# Side-chain substitutions in a minibinder against a ketosteroid isomerase-like protein

Target, a ketosteroid isomerase-like protein: MSEESTVLAVAERFFAAVEAGDAATVRDSYAPDVVIWHGHTRQQQDRETNVDTLTQFIALTGDRRYTDRKLRFFPGGFVQQHLLIATSNGGAVLELPAALVCEVADGRITRLEEYFDNAAVIEWSQAPNFA

Starting minibinder: MTEQMRRYLIVKKEVIEILRILSVLIKANDDEAKEVRKEKQRLKNLLRVLMMMYGDKSKEYDFKNDDD

Computed backbone of the complex, before any changes:
Amino acid sequence: MSEESTVLAVAERFFAAVEAGDAATVRDSYAPDVVIWHGHTRQQQDRETNVDTLTQFIALTGDRRYTDRKLRFFPGGFVQQHLLIATSNGGAVLELPAALVCEVADGRITRLEEYFDNAAVIEWSQAPNFA
Amino acid sequence: MTEQMRRYLIVKKEVIEILRILSVLIKANDDEAKEVRKEKQRLKNLLRVLMMMYGDKSKEYDFKNDDD
Repeated sequence: MSEESTVLAVAERFFAAVEAGDAATVRDSYAPDVVIWHGHTRQQQDRETNVDTLTQFIALTGDRRYTDRKLRFFPGGFVQQHLLIATSNGGAVLELPAALVCEVADGRITRLEEYFDNAAVIEWSQAPNFA
Repeated sequence: MTEQMRRYLIVKKEVIEILRILSVLIKANDDEAKEVRKEKQRLKNLLRVLMMMYGDKSKEYDFKNDDD
């Protein structure tokens, strides 16, 4: 299997797991010592903290879809740009453009950097039908 | 701790203080409580999303016990 095929398969499995709300598969996609970093906090999270954050997002949403996906391989990892569309439990729609830069080794994500529009998430929480 | 996290913690504290004031107002004035409950729910939603975005698992605010 080529490195490209392996890395892109890791990406596809990871994003499909998030869409499905499958936190266990997301956790298994990460290396145990993965570093996750977000532009809005400028802080690192470890695997367990990030999986907990994702679990909270899954609990707040009835469904999640990655649309307009642009997935690009580079040696050692991948970049994905997308529009995340999610619906809160009350029916409010989040449309969240995001970019991720990820490093992959031994079939697992070793680093994930994510950039997204914080204002969109805050505005989404303010919808009358959010809850 | 980053400056972004420090600023977040200040905002979180302020939101929780406002939520507690709104709870007192609801108990003190039941006839007008409907509009105050709407604002309280809006701030609870904001707090949930902020805590999620900043990876905050603290129990400083009890969402379950403060449901109206």

All structures and outcomes were computed rather than measured, with each effect judged by comparing predicted interfaces.

## Trial 1: T2→N

With T2→N, predicted binding stayed about the same, so the starting design remained the current lead. Binder T2, in the N-terminal loop, hydrogen-bonded to the backbone of target T41 and rested against target R42 and Q43. Asparagine kept the bond but lost the packing, which suggested that the packing was dispensable.

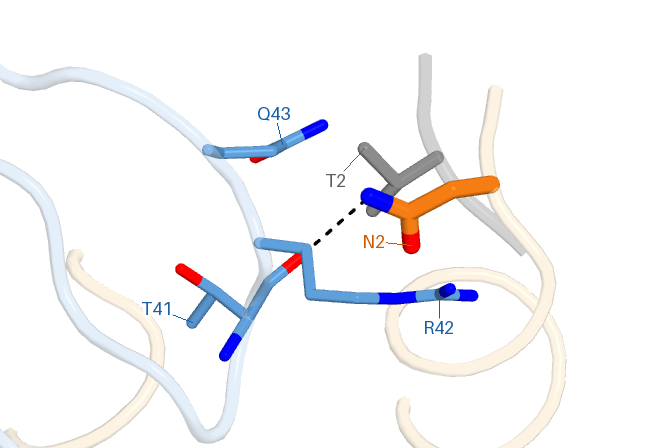
T2→N beside target T41, R42 and Q43, with the old side chain gray, the new one orange and target residues blue. The close-ups each come from a single predicted structure, whose polar contacts are dashed; the text follows the consensus of the predictions, so the two can differ.

## Trial 2: Q4→W and M5→L

Together, Q4→W and M5→L cost predicted affinity and were dropped. In the binder's first helix, Q4 had lain against target T41 and R42, and M5 against target T41 and Q43. The variant could not be placed reliably. A bulky indole or a branched leucine may have fitted this polar patch poorly, but their effects could not be separated.

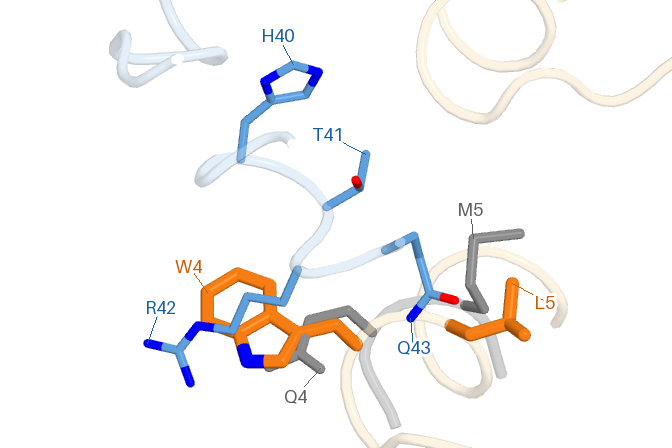
Q4→W and M5→L with target H40, T41, R42 and Q43.

## Trial 3: V49→Y

V49→Y was a large predicted regression from the current lead. The valine, on the binder's second helix, had nestled among target V121, S125 and F130. The tyrosine variant had no dependable binding geometry, possibly because this largely hydrophobic spot lacked room for a ring. Valine stayed.

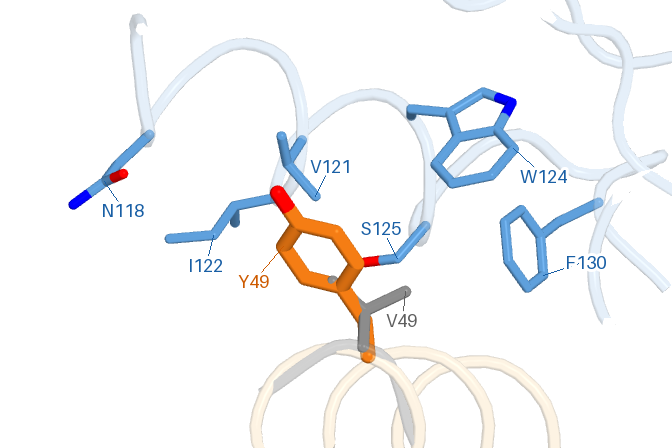
V49→Y laid onto the earlier design's pose, near target V121, S125 and F130.

## Trial 4: R42→Y

Given R42→Y, the model expected greatly diminished binding, and arginine was retained. Binder R42, in helix 2, had leaned on target Q126 and hydrogen-bonded to it through both backbone and side chain. Tyrosine's contacts were uncertain, but a rigid ring may have been hard to accommodate at the end of that target helix.

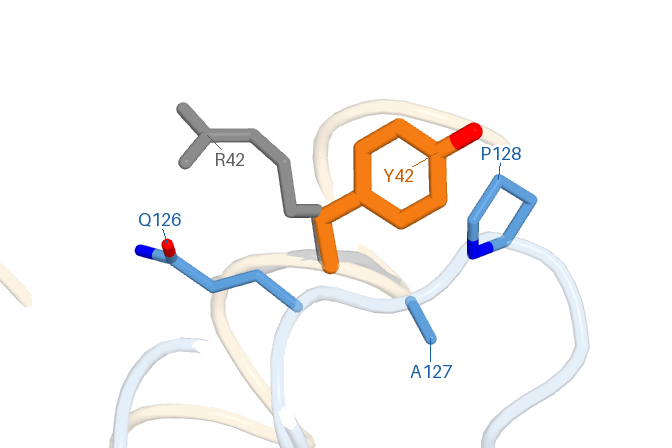
Binder R42→Y with target Q126, A127 and P128.

## Trial 5: T2→Y

The T2→Y variant was predicted to bind less tightly than the current lead and was set aside. Tyrosine still touched target R42, but lost the hydrogen bond to the target's T41 backbone and the contact with Q43. Binder Q4 also came away from target T41 and R42, so the larger side chain seemed to dislodge its neighbour too.

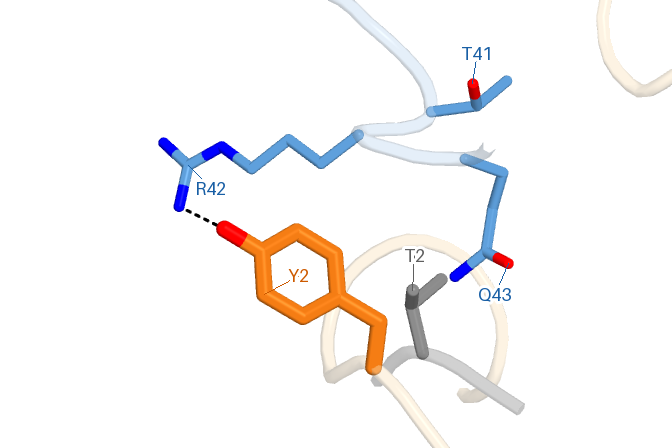
T2→Y with target T41, R42 and Q43.

## Trial 6: V49→M

V49→M made for a far worse binder in the model and was not kept. No trustworthy arrangement replaced valine's contacts with target V121, S125 and F130. Since methionine is nonpolar and flexible, this suggested that hydrophobicity alone was insufficient and that the site preferred a compact side chain.

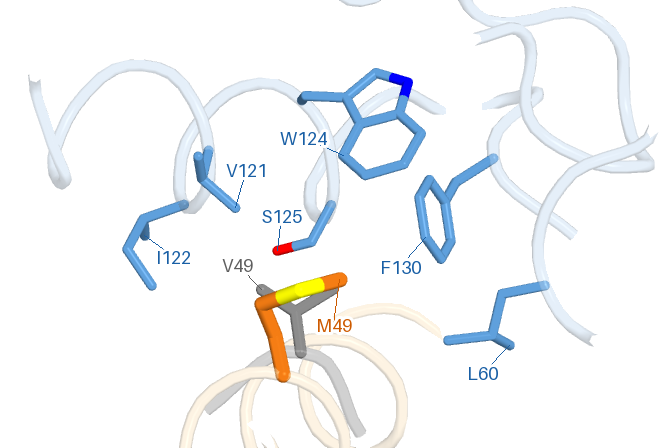
V49→M among target residues including V121, S125 and F130.

## Trial 7: R48→K and G55→I

For the variant with R48→K and G55→I, predicted binding deteriorated, and neither was carried forward. Binder R48 had only grazed target L60, while G55, in the loop after helix 2, had brushed target Q45 and T53. The new complex was uncertain. Lysine preserved the charge, whereas isoleucine may have restricted a turn that glycine allowed, though either could have been responsible.

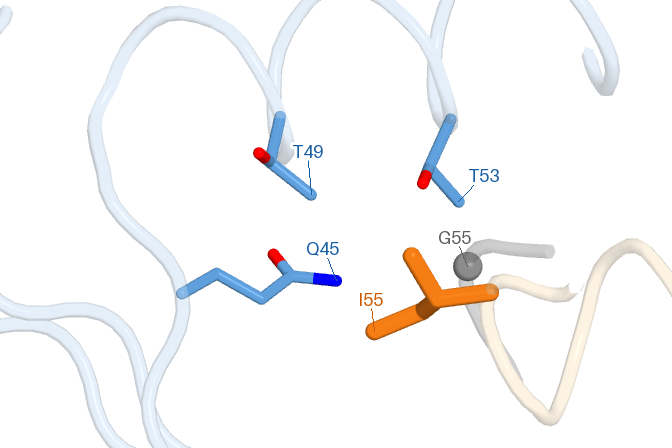
G55→I with target Q45, T49 and T53.

## Trial 8: M1→N

As a result of M1→N, computed affinity fell, so methionine stayed. The binder's first residue had made only glancing contact with target Q43, and the variant's position on the target was unresolved. So faint a contact did not explain the loss.

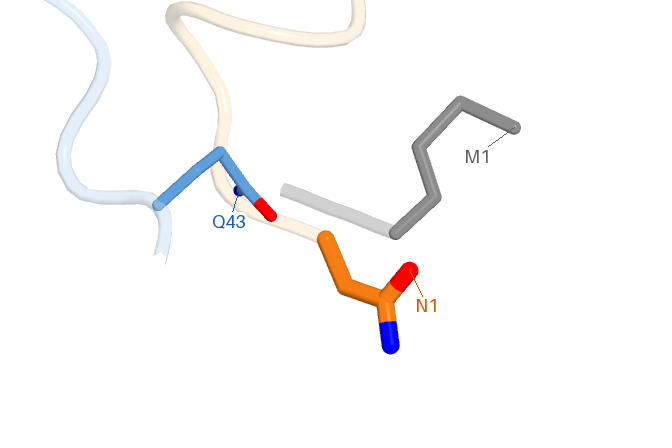
Binder M1→N with target Q43.

## Trial 9: L46→N and V49→T

Pairing L46→N with V49→T was a large step back in the predictions, and both were discarded. Binder L46 had lightly touched target I122, S125 and Q126, one helical turn from V49 and its contacts with target V121, S125 and F130. The variant found no reliable placement. Threonine resembles valine in shape, so the added polarity on this nonpolar face was a plausible cause, though neither substitution was tested alone.

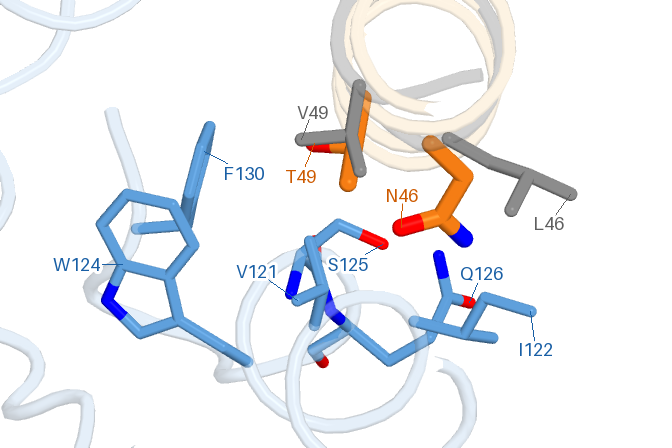
L46→N and V49→T laid onto the earlier design's pose, near target V121, I122, S125, Q126 and F130.

## Trial 10: N45→Y

With N45→Y, the model expected much weaker binding, and the current lead stood. Binder N45, in helix 2, had sat against target F130. An aromatic partner for phenylalanine might look attractive, but no credible complex emerged, perhaps because there was space for a small amide and not for a ring.

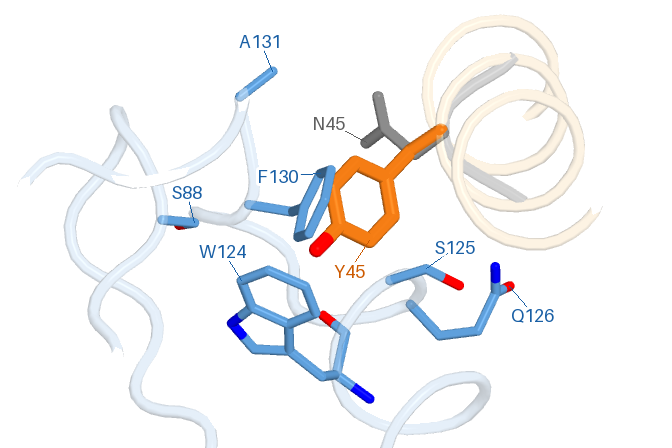
N45→Y laid onto the earlier design's pose, near target W124, S125, Q126 and F130.

## Trial 11: R42→A and M53→Q

The variant carrying R42→A and M53→Q was predicted to bind about as tightly as the current lead and was not adopted. Binder A42 kept only the backbone hydrogen bond to target Q126. Binder M53 had contacted target H40, N118 and V121, with a backbone hydrogen bond to H40; glutamine simply rested on H40 and hydrogen-bonded to N118.

Elsewhere, binder T2 traded its earlier contacts for a hydrogen bond to target Q43, while binder Q4 and N45 gained bonds to the backbones of target H40 and S125, respectively. These new polar contacts may have offset the losses.

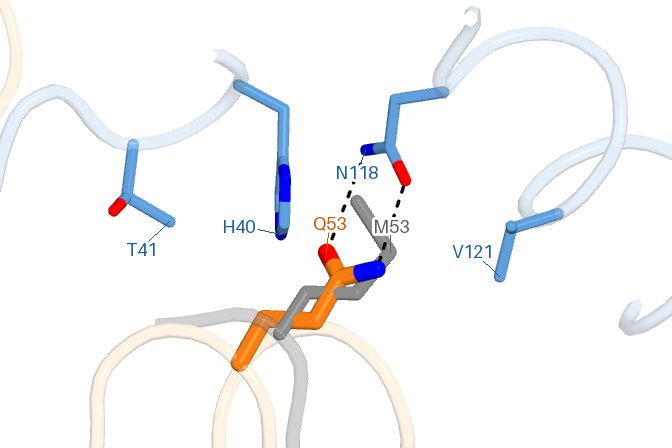
M53→Q with target H40, T41, N118 and V121.

## Trial 12: K57→I

K57→I made for an essentially unchanged binder in the model, so lysine stayed. This binder loop residue had lain against target D52, whereas isoleucine only skimmed target D52, T53 and Q56. Binder M53 meanwhile gained contact with target F116. Either the lysine contributed little, despite its complementary charge, or the new packing compensated.

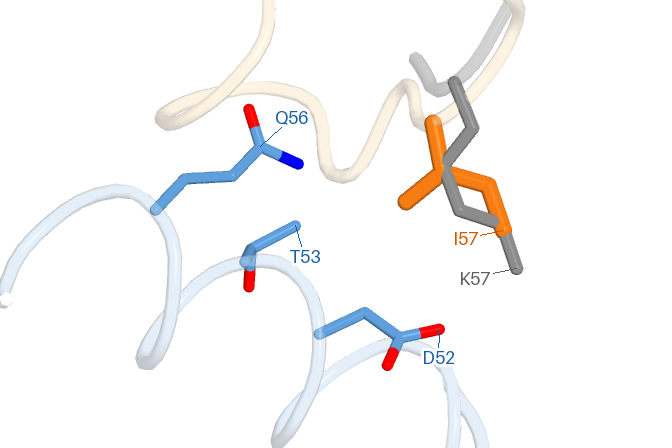
K57→I with target D52, T53 and Q56.

## Trial 13: R48→E and L50→V

With R48→E and L50→V, modelled binding worsened, and the pair was dropped. Binder R48 had just reached target L60, and binder L50 had rested on target I122. The new contacts could not be assigned with confidence. Valine may have been too short to reach I122, or the charge reversal may have been unfavorable.

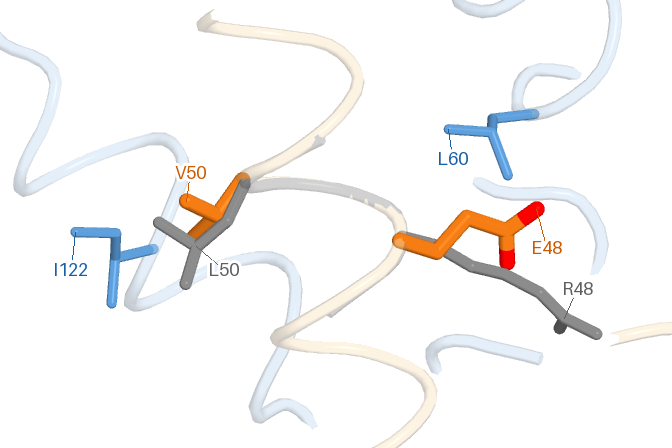
R48→E and L50→V with target L60 and I122.

## Trial 14: Q4→P

Q4→P brought a gain in predicted affinity, and the variant became the current lead. Proline lay against target T41 and R42 just as glutamine had, so the contacts did not explain the gain. Proline is often well suited to the first turn of a helix, and its rigid ring may have steadied the start of binder helix 1.

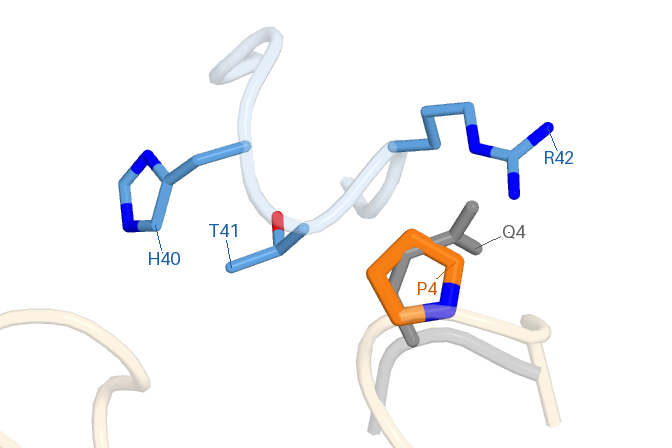
Q4→P with target H40, T41 and R42.

## Trial 15: M53→L

M53→L was a large predicted improvement on the current lead and was carried forward alongside P4. Leucine kept the backbone hydrogen bond to target H40 and the packing against H40 and V121, while exchanging contact with target N118 for F116 and I122. Binder Y54 gained a hydrogen bond to target N118, although binder M52 lost contact with target L60. The branched side chain probably fitted this hydrophobic patch better, while leaving N118 to a polar partner.

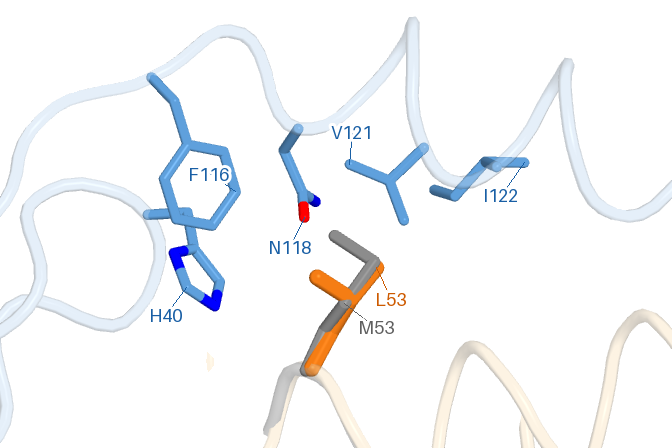
M53→L with target H40, F116, N118, V121 and I122.

## Trial 16: V36→L

Given V36→L, the model expected sharply reduced binding, so valine was retained. Binder V36, in helix 2, had no consistent contact with the target, and the variant could not be positioned with any certainty. The interface offered no explanation; leucine may have disturbed the binder's own packing.

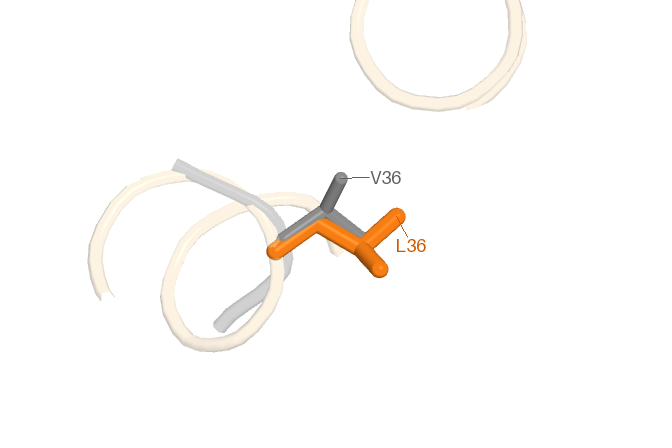
Binder V36→L, with no target residue close enough to draw.

## Trial 17: R7→E

The R7→E variant was expected to bind about as tightly as the current lead and was not kept. Neither side chain made lasting contact with the target from this position in binder helix 1, which probably explained why reversing the charge mattered so little.

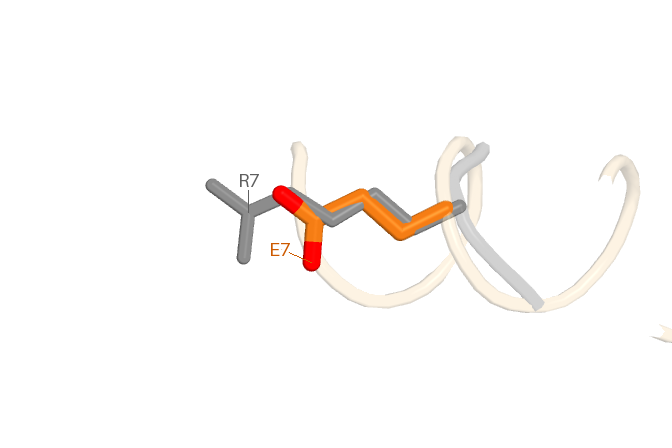
R7→E, with no target residue near enough to show.

## Trial 18: I18→E and D30→P

I18→E and D30→P made for a better predicted binder, and both joined the current lead. Neither binder position engaged the target steadily before or after, so contacts did not account for the result. Glutamate in helix 1 might have suited the solvent better, or proline might have stiffened the loop between the helices, but neither could be credited alone.

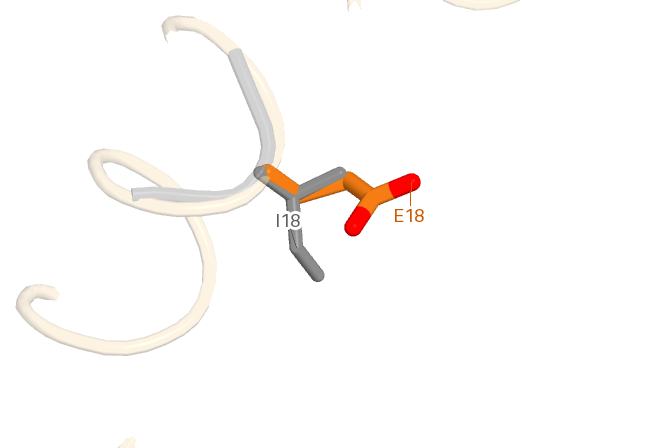
I18→E, with no target residue within drawing range.

## Trial 19: R48→P

For the R48→P variant, predicted binding deteriorated severely, and arginine stayed. Binder R48 had only brushed target Q56 and L60, and the variant gave no reliable complex. Proline cannot donate a backbone hydrogen bond, so within helix 2 it probably distorted the stretch presenting binder V49, L50 and L53.

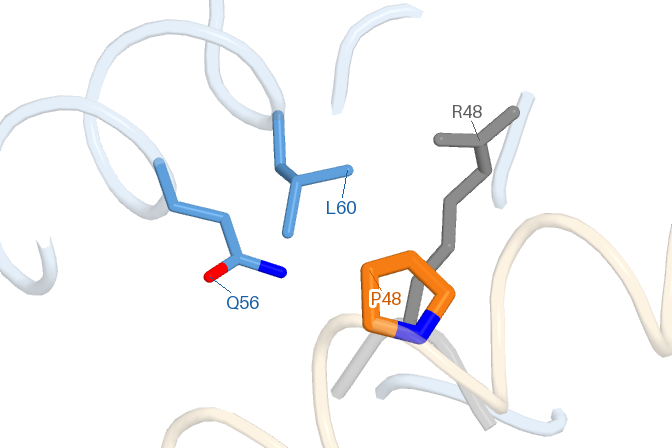
R48→P with target Q56 and L60.

## The design with Q4→P, I18→E, D30→P and M53→L

The best design overall came from trial 18: MTEPMRRYLIVKKEVIEELRILSVLIKANPDEAKEVRKEKQRLKNLLRVLMMLYGDKSKEYDFKNDDD

It was predicted to bind far better than the starting design, and its interface was modelled with confidence.

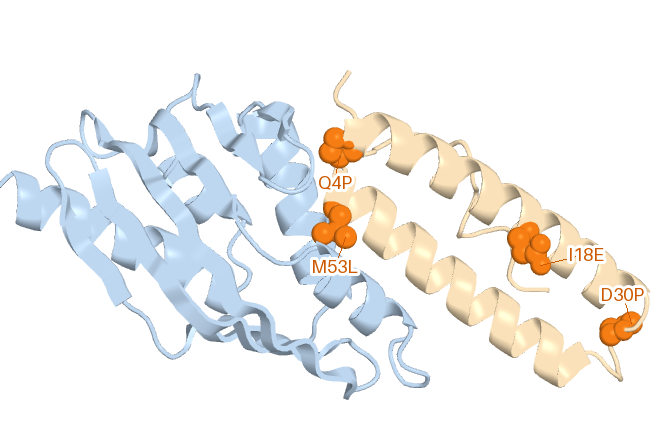
The whole final complex, with the target pale blue, the binder pale orange and the side chains from Q4→P, I18→E, D30→P and M53→L as orange spheres.

## What this target wants from a binder

The predictions favored a closely fitted nonpolar face on binder helix 2. That meant compact valine at 49 against target V121, S125 and F130, and leucine at 53 against target H40, F116, V121 and I122. Beside them, binder L50 covered target I122, and binder M52 met target Q56 and F57.

Polar residues framed that face: binder R42 bonded to target Q126, the small amide of binder N45 met target F130, and binder Y54 bonded to target N118. Binder K57 formed a salt bridge with target D52 in the final model, although it had been replaceable earlier.

Against target T41, R42 and Q43, the predictions favored a small hydrogen-bonding residue at binder position 2 and proline at 4, with M1 and M5 retained. Away from the interface, they favored binder E18 and P30 as a pair.

In the binder, they argued against tyrosine at 2, 42, 45 or 49, methionine at 49, asparagine at 1, leucine at 36 and proline at 48. Making 46 and 49 polar together was also strongly disfavored. Overall, the predictions favored side chains of modest size, nonpolar at the centre of the interface, on an unbroken second helix.